Single and paired edits to a nanobody against an EfeO-type cupredoxin-like domain

The target is an EfeO-type cupredoxin-like domain-containing protein from Intrasporangiaceae.

Target sequence: MPAPATVDLAVGEQLTLVVTSDHDDELHLHGFDVEDKLKAGVPTTVTVTGKDPGIYEVETHEPPLRLLKIAVR

Starting nanobody, numbered sequentially along the chain: QVQLQESGGGLVQAGGSLRLSCAASGTQYQSQNMGWYRQAPGKERELVAGIFKIFDVYYADSVKGRFTISRDNAKNTVYLQMNSLKPEDTAVYYCAVLIQQSEPHWRIKVYWGQGTQVTVSS

Structure prediction before any mutation:
């Protein structure tokens, strides 16, 4: 299955995401314990650090949408 | 500001065909992650078909061989050709665009259309 872009993140490295949606929503970064509210038109900045190796989903919930995968290695 | 307008939905008999269009405004040629989603009553919205990057095309298993996604960059429009339609394809179909840039940070912008109803009767 072709998928949203996959970003490589080394263990101990930081990744900064800036997410903007055209409607109110909720952002969830699996594996990083991040759930942030998105306000329509307002950029939301999230910074995470690679911990455990694996592939993790970045998604919204309202409605569900897969935005990105993070491959920690 | 990016805006998406879906069109082409309607009522069709099983075995018939429809072509959905999603016209985008306020975006550049770089809108490479476009997808069609559908939501039937009481169900979650699901990805049906998508164009990711320039060449990567995805289809859900339930629509493979029947649906074709395509893009006309000159018209800034994405299409979903739906053939051999089944009653199970009945849903509101939504277009979505994800605009992703890697510098200086990963930036993701999400835009949704308003939806177009597709109803497939027996």
């Amino acid at each position: 299955m072709p998928a949203p872009a996959t970003v490589d993140l080394a263990v101990g490295e930081q990744l900064t995401l800036v997410v903007t949606s055209d409607h109110d929503d909720e952002l969830h970064l699996h594996g990083f314990d991040v759930e942030d509210k998105l306000k329509a038109g307002v950029p939301t900045t999230v910074t995470v650090t690679g911990k455990d190796p694996g592939i993790y989903e970045v998604e919204t919930h309202e409605p569900p949408l897969r935005l990105l995968k993070i491959a920690v290695r | 500001q990016v805006q998406l307008q879906e069109s082409g939905g309607g009522l069709v008999q099983a075995g018939g065909s429809l072509r959905l269009s999603c016209a985008a405004s306020g975006t550049q040629y770089q809108s490479q992650n476009m997808g069609w989603y559908r939501q039937a009553p009481g169900k979650e919205r699901e990805l049906v078909a998508g164009i990711f990057k320039i060449f990567d095309v995805y289809y859900a298993d339930s629509v493979k061989g029947r649906f074709t996604i395509s893009r006309d960059n000159a018209k800034n429009t994405v299409y979903l050709q739906m053939n051999s339609l089944k009653p199970e394809d009945t849903a509101v179909y939504y277009c979505a665009v994800l605009i992703q840039q890697s510098e200086p940070h990963w930036r993701i912008k999400v835009y949704w259309g308003q939806g177009t109803q597709v109803t497939v009767s027996s």

Every structure described here, and every gain, loss or lack of effect, is a computational estimate and not a measurement.

The first candidate carries p.Leu98Phe in CDR3 and is far less likely to bind, by the model, than the starting design. Leu98 rests against target Leu65 and Leu67, whereas the Phe variant has no reliably modelled binding mode. A rigid ring may not fit among these leucines. The starting design remains the incumbent.

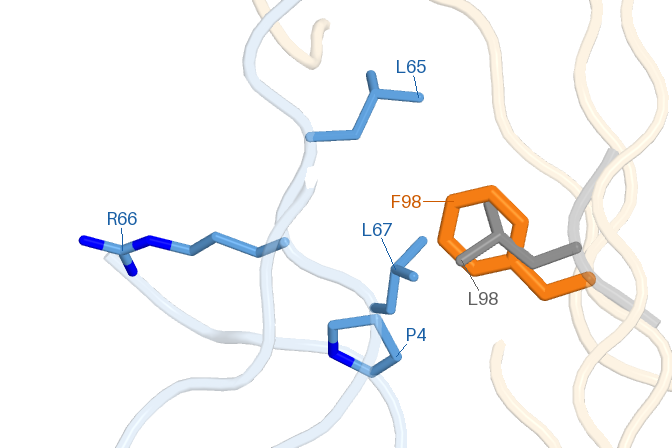
The p.Leu98Phe edit near target Leu65 and Leu67, with the old side chain gray, the new one orange and target residues blue. Each close-up shows one of several predicted models, with close polar atoms joined by dashes; the text follows the consensus of the predictions, so the two can differ.

The CDR3 edit p.Val110Lys is predicted to weaken binding and is dropped. Val110 forms backbone hydrogen bonds with target Thr20 and Asp22, and its side chain meets Ser21 and Leu65. With Lys, the model cannot place the nanobody confidently, plausibly because a charged group is unwelcome in this partly nonpolar site.

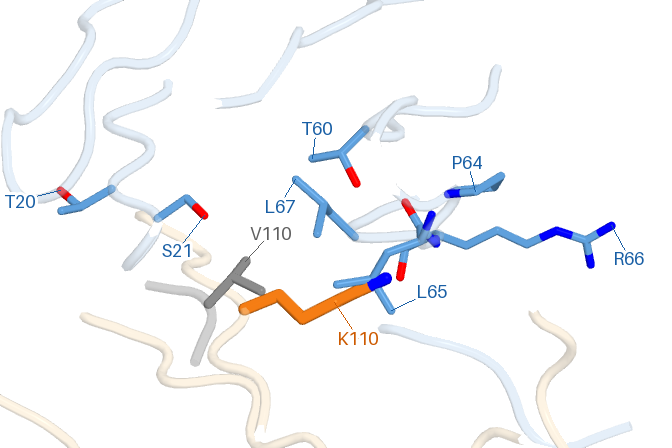
The p.Val110Lys variant laid onto the earlier design's pose, near target Thr20, Ser21 and Leu65.

In CDR2, p.Val57Asn underperforms in silico and is discarded. Val57 makes no consistent contact with the target, yet the variant's binding mode is uncertain. The contacts do not explain this loss.

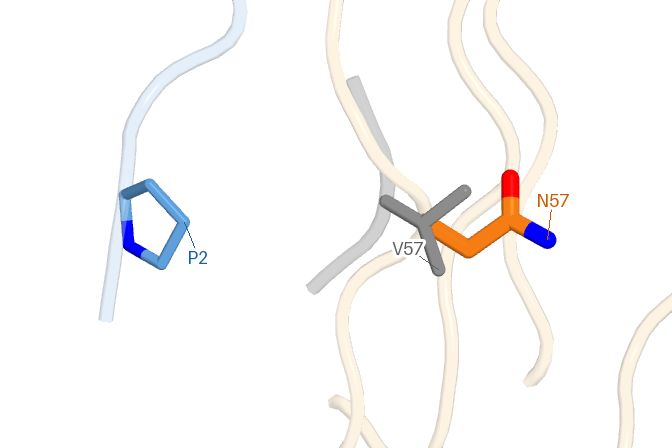
The p.Val57Asn edit with target Pro2.

With p.Lys109Tyr in CDR3, the nanobody is expected to be a stronger binder. Lys109 only grazes target Thr20, while Tyr lies against it. The ring probably covers the threonine better than a flexible, charged chain does. This candidate becomes the incumbent.

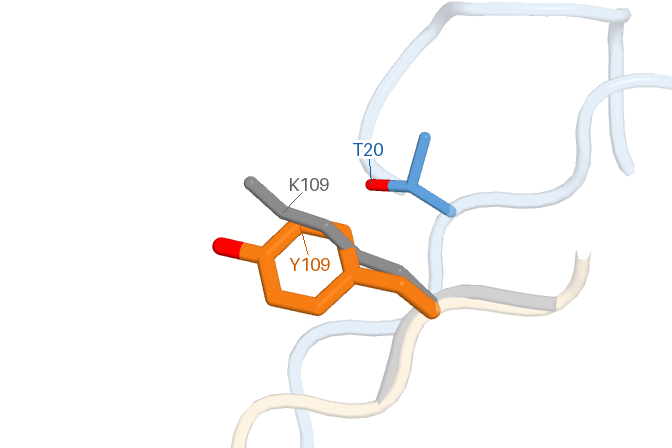
The p.Lys109Tyr edit with target Thr20.

The next candidate, p.Trp106Ile, is far inferior by the score and is rejected. In the incumbent, this CDR3 tryptophan contacts target Ala5, Val7, Leu17 and Leu68, and its backbone bonds to Thr16 and Val18. The Ile variant yields no dependable complex. A short, branched side chain may be unable to reach across this hydrophobic patch.

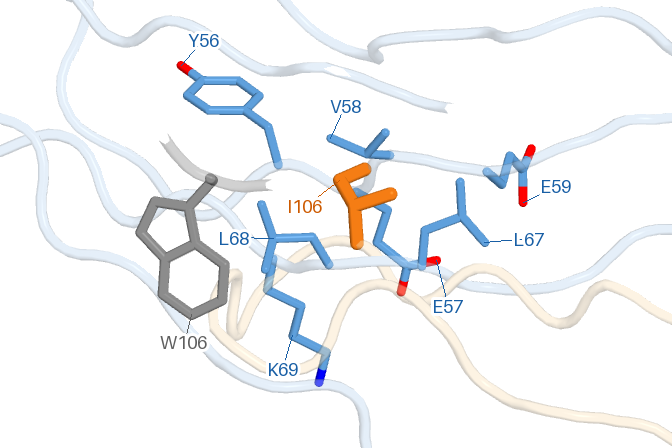
The p.Trp106Ile variant laid onto the earlier design's pose, near target Val58, Leu67 and Leu68.

One residue along, p.Arg107Pro is predicted to weaken binding severely, so the incumbent stands. Arg107 hardly reaches target Val18, but the nanobody residues on either side form backbone hydrogen bonds with that target strand. Proline restricts the backbone and may distort this pairing, which would account for the model finding no convincing placement.

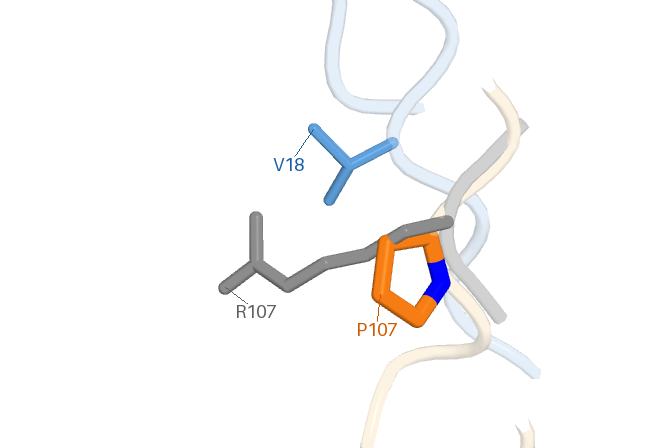
The p.Arg107Pro edit with target Val18.

A candidate combining p.Gln100Ile and p.His105Val, both in CDR3, outperforms the incumbent in silico. Gln100 hydrogen-bonds to the backbone of target Leu67, and Ile gives up that bond to sit against Pro4. His105 contacts target Thr16, while Val contacts both Thr16 and Val18. Nonpolar contact seems to suit these sites, although neither edit can be credited separately. Both are carried forward.

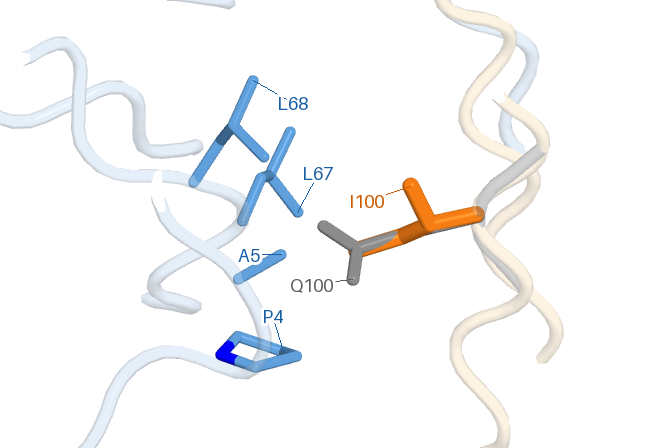
The p.Gln100Ile edit with target Pro4, Ala5, Leu67 and Leu68.

The edit p.Val110Leu leaves predicted binding about unchanged. Leu keeps the backbone bonds to target Thr20 and Asp22 and the contacts with Ser21 and Leu65, while nanobody Lys53 gains a contact with target Pro4. The site appears to accept a slightly larger aliphatic residue without rewarding it. Val110 is retained.

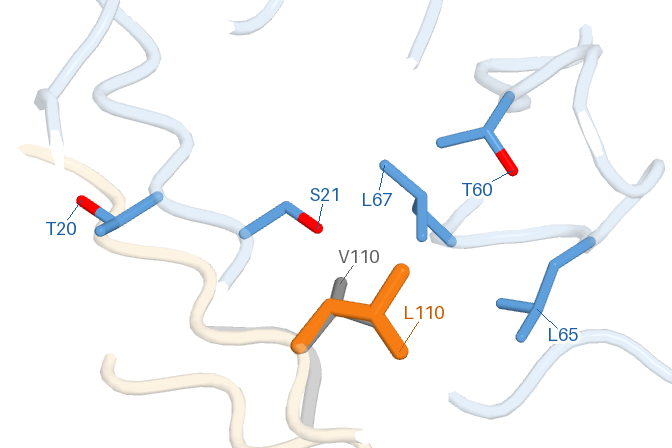
The p.Val110Leu edit with target Thr20, Ser21 and Leu65.

By the score, p.Tyr109Leu is level with the incumbent, and Tyr stays. Leu makes only marginal contact with target Thr20, much as the original Lys did, yet it matches Tyr. Contact with Thr20 therefore cannot be the whole explanation at this position, and hydrophobic character may also count.

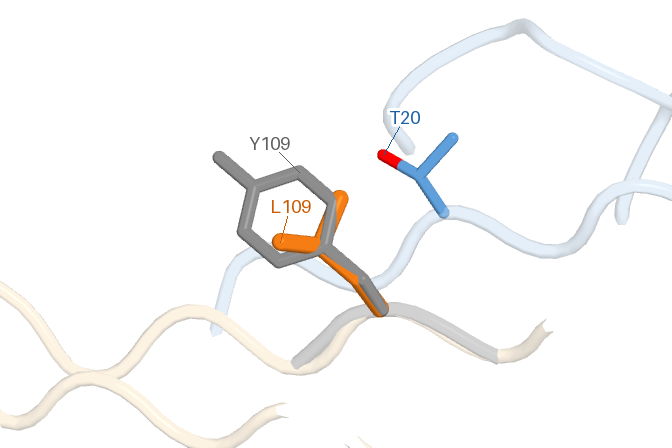
The p.Tyr109Leu edit with target Thr20.

At the same position, p.Tyr109Trp is predicted to strengthen binding. Trp lies against target Thr20 as Tyr does, and nanobody Leu98 and Trp112 both gain contact with target Leu65. The larger ring may offer more nonpolar surface and help seat the loop. This candidate is the new incumbent.

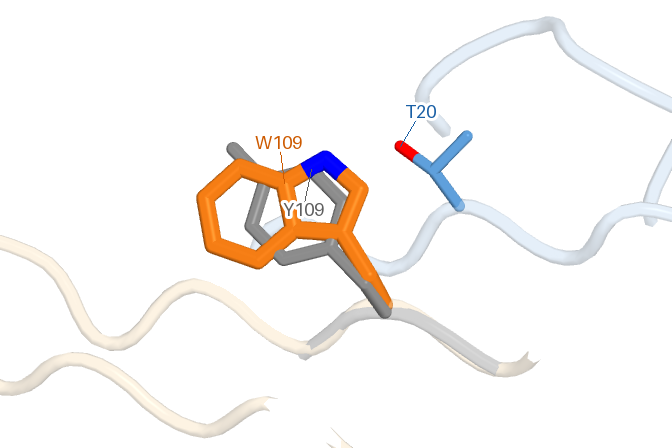
The p.Tyr109Trp edit with target Thr20.

Tested again on the Trp109 background, p.Val110Leu is about as likely to bind as the incumbent, by the model. The bonds to target Thr20 and Asp22 and the contacts with Ser21 and Leu65 again persist, although nanobody Leu98 loses touch with Leu65. Val and Leu appear interchangeable here, and the edit is not adopted.

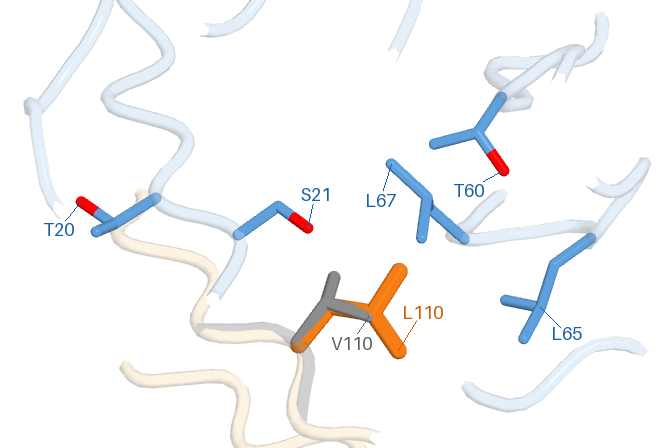
The p.Val110Leu edit alongside target Thr20, Ser21, Leu65 and Leu67.

Together, p.Ile100Phe and p.Trp109Ser give a candidate that is expected to be a weaker binder. Phe100 keeps the contact with target Pro4 and adds Leu67 and Leu68, but Ser109 scarcely reaches Thr20. Nanobody Arg107 gains contact with target Val18, and Trp106 loses Leu15. Removing the large hydrophobic residue at 109 may outweigh the new contacts, but the two effects cannot be separated. Neither edit is kept.

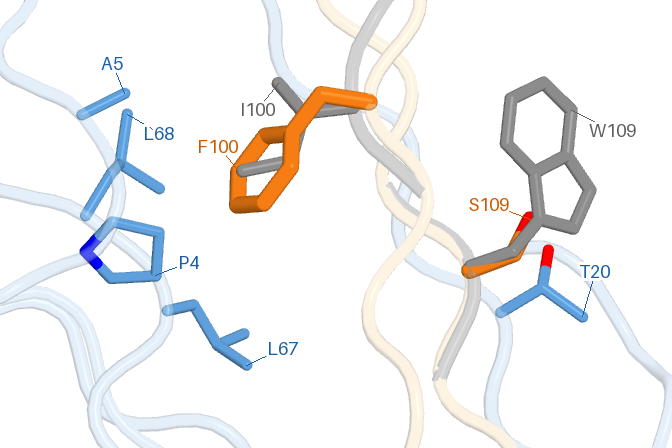
The p.Ile100Phe and p.Trp109Ser edits with target Pro4, Thr20, Leu67 and Leu68.

The CDR3 edit p.Tyr111Arg underperforms in silico by a wide margin and is discarded. Tyr111 lies against target Asp22, whereas Arg makes little contact despite its complementary charge. Nanobody Trp112, in the framework, gains a contact with Asp22 and a hydrogen bond to target His23, but both it and Leu98 lose target Leu65. The ring may help hold this end of the loop in place.

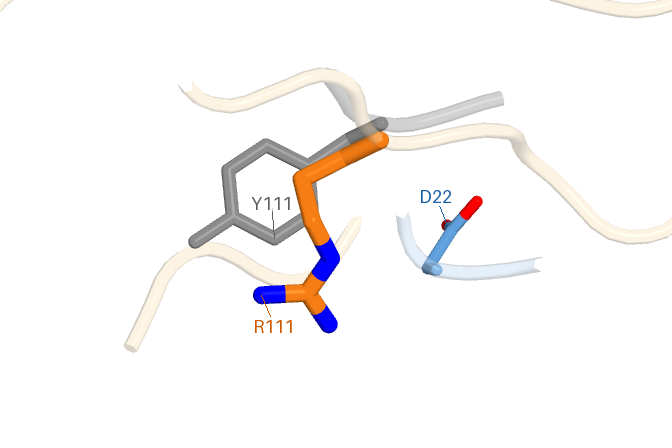
The p.Tyr111Arg edit with target Asp22.

Substituting lysine, p.Tyr111Lys, makes the nanobody much less likely to bind, by the model. Lys also only brushes target Asp22, and nanobody Trp112 again parts from target Leu65. The two basic variants suggest that the ring's packing is worth more here than an opposite charge. Tyr111 is retained.

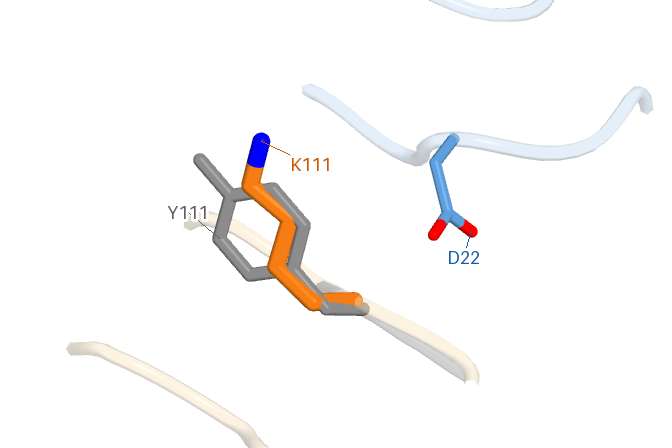
The p.Tyr111Lys edit with target Asp22.

The candidate with p.Arg107Asn is inferior by the score and is set aside. Asn, like Arg, has minimal contact with target Val18, but nanobody Phe52 loses target Pro4 and Leu98 loses Leu65. The local contacts do not explain the result. Asn is less suited to extended strands than Arg, so the cost may lie in the backbone, as proposed for Pro.

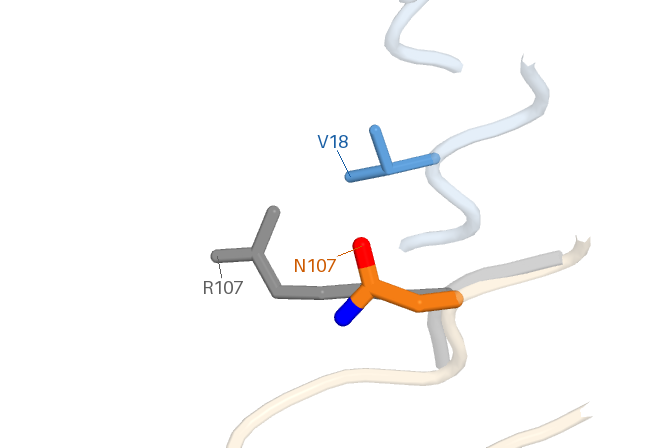
The p.Arg107Asn edit with target Val18.

Pairing p.Leu98Phe with p.Ile100Pro is predicted to weaken binding greatly. In the incumbent, Leu98 contacts target Leu65 and Leu67 and Ile100 contacts Pro4, but the variant has no trustworthy placement. Phe98 already causes a large loss alone in the starting design, so the proline's share is unknown. Both edits are rejected.

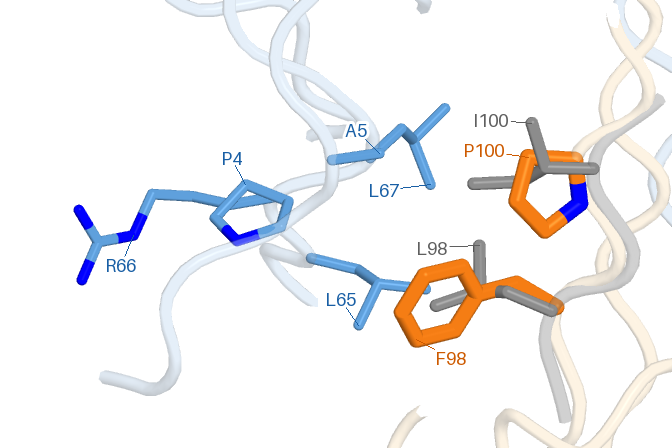
The p.Leu98Phe and p.Ile100Pro edits with target Pro4, Leu65 and Leu67.

With p.Ile108Met in CDR3, the nanobody is expected to be a weaker binder, and the incumbent is unchanged. Ile108 forms backbone bonds with target Val18 and Thr20 and nestles against Val19, Leu67 and Leu68. Met keeps the bonds and both leucine contacts but trades Val19 for Leu17, and nanobody Leu98 loses target Leu65. The branched shape of Ile probably fits this site better.

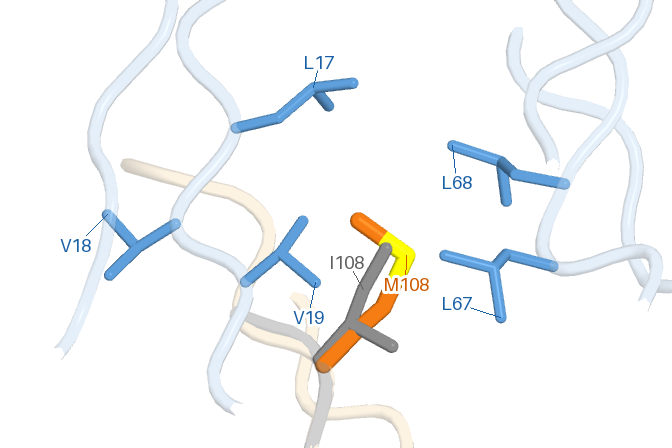
The p.Ile108Met edit with target Leu17, Val19, Leu67 and Leu68.

Removing that side chain, p.Ile108Gly, underperforms in silico and is dropped. The backbone bonds survive, but the residue's contacts with target Val19, Leu67 and Leu68 disappear. Nanobody Trp106 shifts from target Val7 and Leu15 toward Leu67, Arg107 gains Val18, and Leu98 loses Leu65. Backbone pairing and this rearrangement apparently cannot make up for the missing side chain.

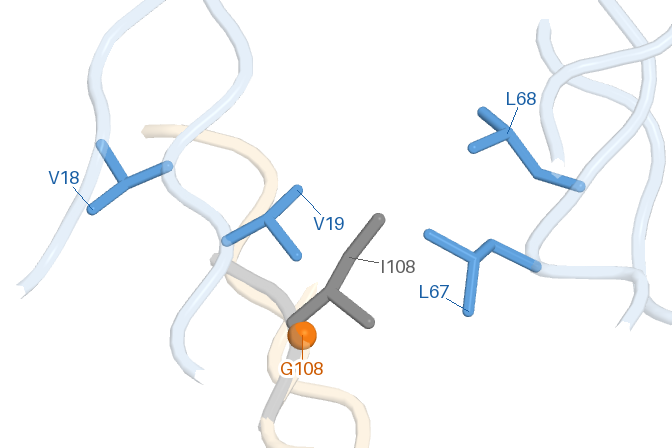
The p.Ile108Gly edit with target Val18, Val19, Leu67 and Leu68.

The combination of p.Trp106Met and p.Arg107Met has little net effect on predicted binding and is not adopted. Met106 keeps target Val7, Leu17 and the backbone bond to Val18, but loses Leu15 and the bond to Thr16. Met107 rests on Val18, which Arg only skims, and nanobody Leu98 loses target Leu65. Met may reach into the patch at 106 better than Ile does, or a gain at 107 may offset a loss there.

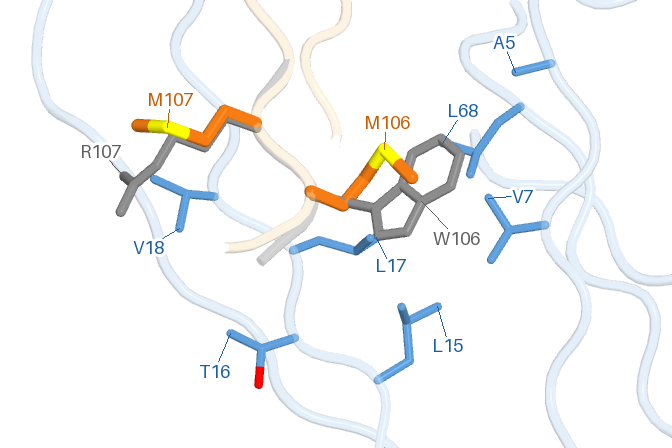
The p.Trp106Met and p.Arg107Met edits with target Val7, Leu15, Leu17 and Val18.

The best design overall carries p.Gln100Ile, p.His105Val and p.Lys109Trp. It is far superior to the starting nanobody by the score, and its modelled interface is moderately confident.

Final sequence: QVQLQESGGGLVQAGGSLRLSCAASGTQYQSQNMGWYRQAPGKERELVAGIFKIFDVYYADSVKGRFTISRDNAKNTVYLQMNSLKPEDTAVYYCAVLIIQSEPVWRIWVYWGQGTQVTVSS

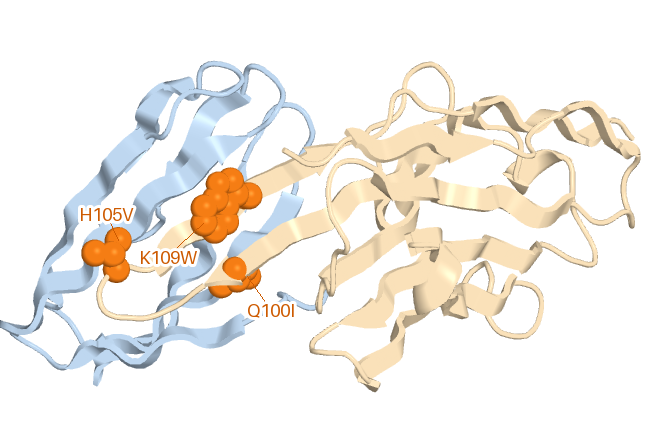
The whole final complex, with the target pale blue, the nanobody pale orange and the side chains that differ from the start as orange spheres.

Against this target, the predictions favor an extended CDR3 in which nanobody residues 106, 108, 110 and 112 hydrogen-bond through their backbones along the target stretch from Thr16 to Asp22. The side chains should be mostly hydrophobic: Trp106 for target Val7, Leu15 and Leu17; branched Ile108 for Val19, Leu67 and Leu68; and Val or Leu at 110 for Ser21 and Leu65. Met at 106 is tolerated when paired with Met107. Rings are favored at 109 and 111, with Trp over target Thr20 and Tyr against Asp22. Leu suits 98, and Ile100 with Val105 is favored as a pair. Contacts left untested include nanobody Phe52 and Tyr58 at the target's N-terminal prolines, and Tyr37, Arg45 and Trp112 around target Pro63 and Leu65.

The predictions disfavor Phe at 98, Ile at 106, Pro or Asn at 107, Met or Gly at 108, Lys at 110, and Asn at 57 despite that position's lack of steady contact. They also weigh against basic residues at 111, even with target Asp22 beside it.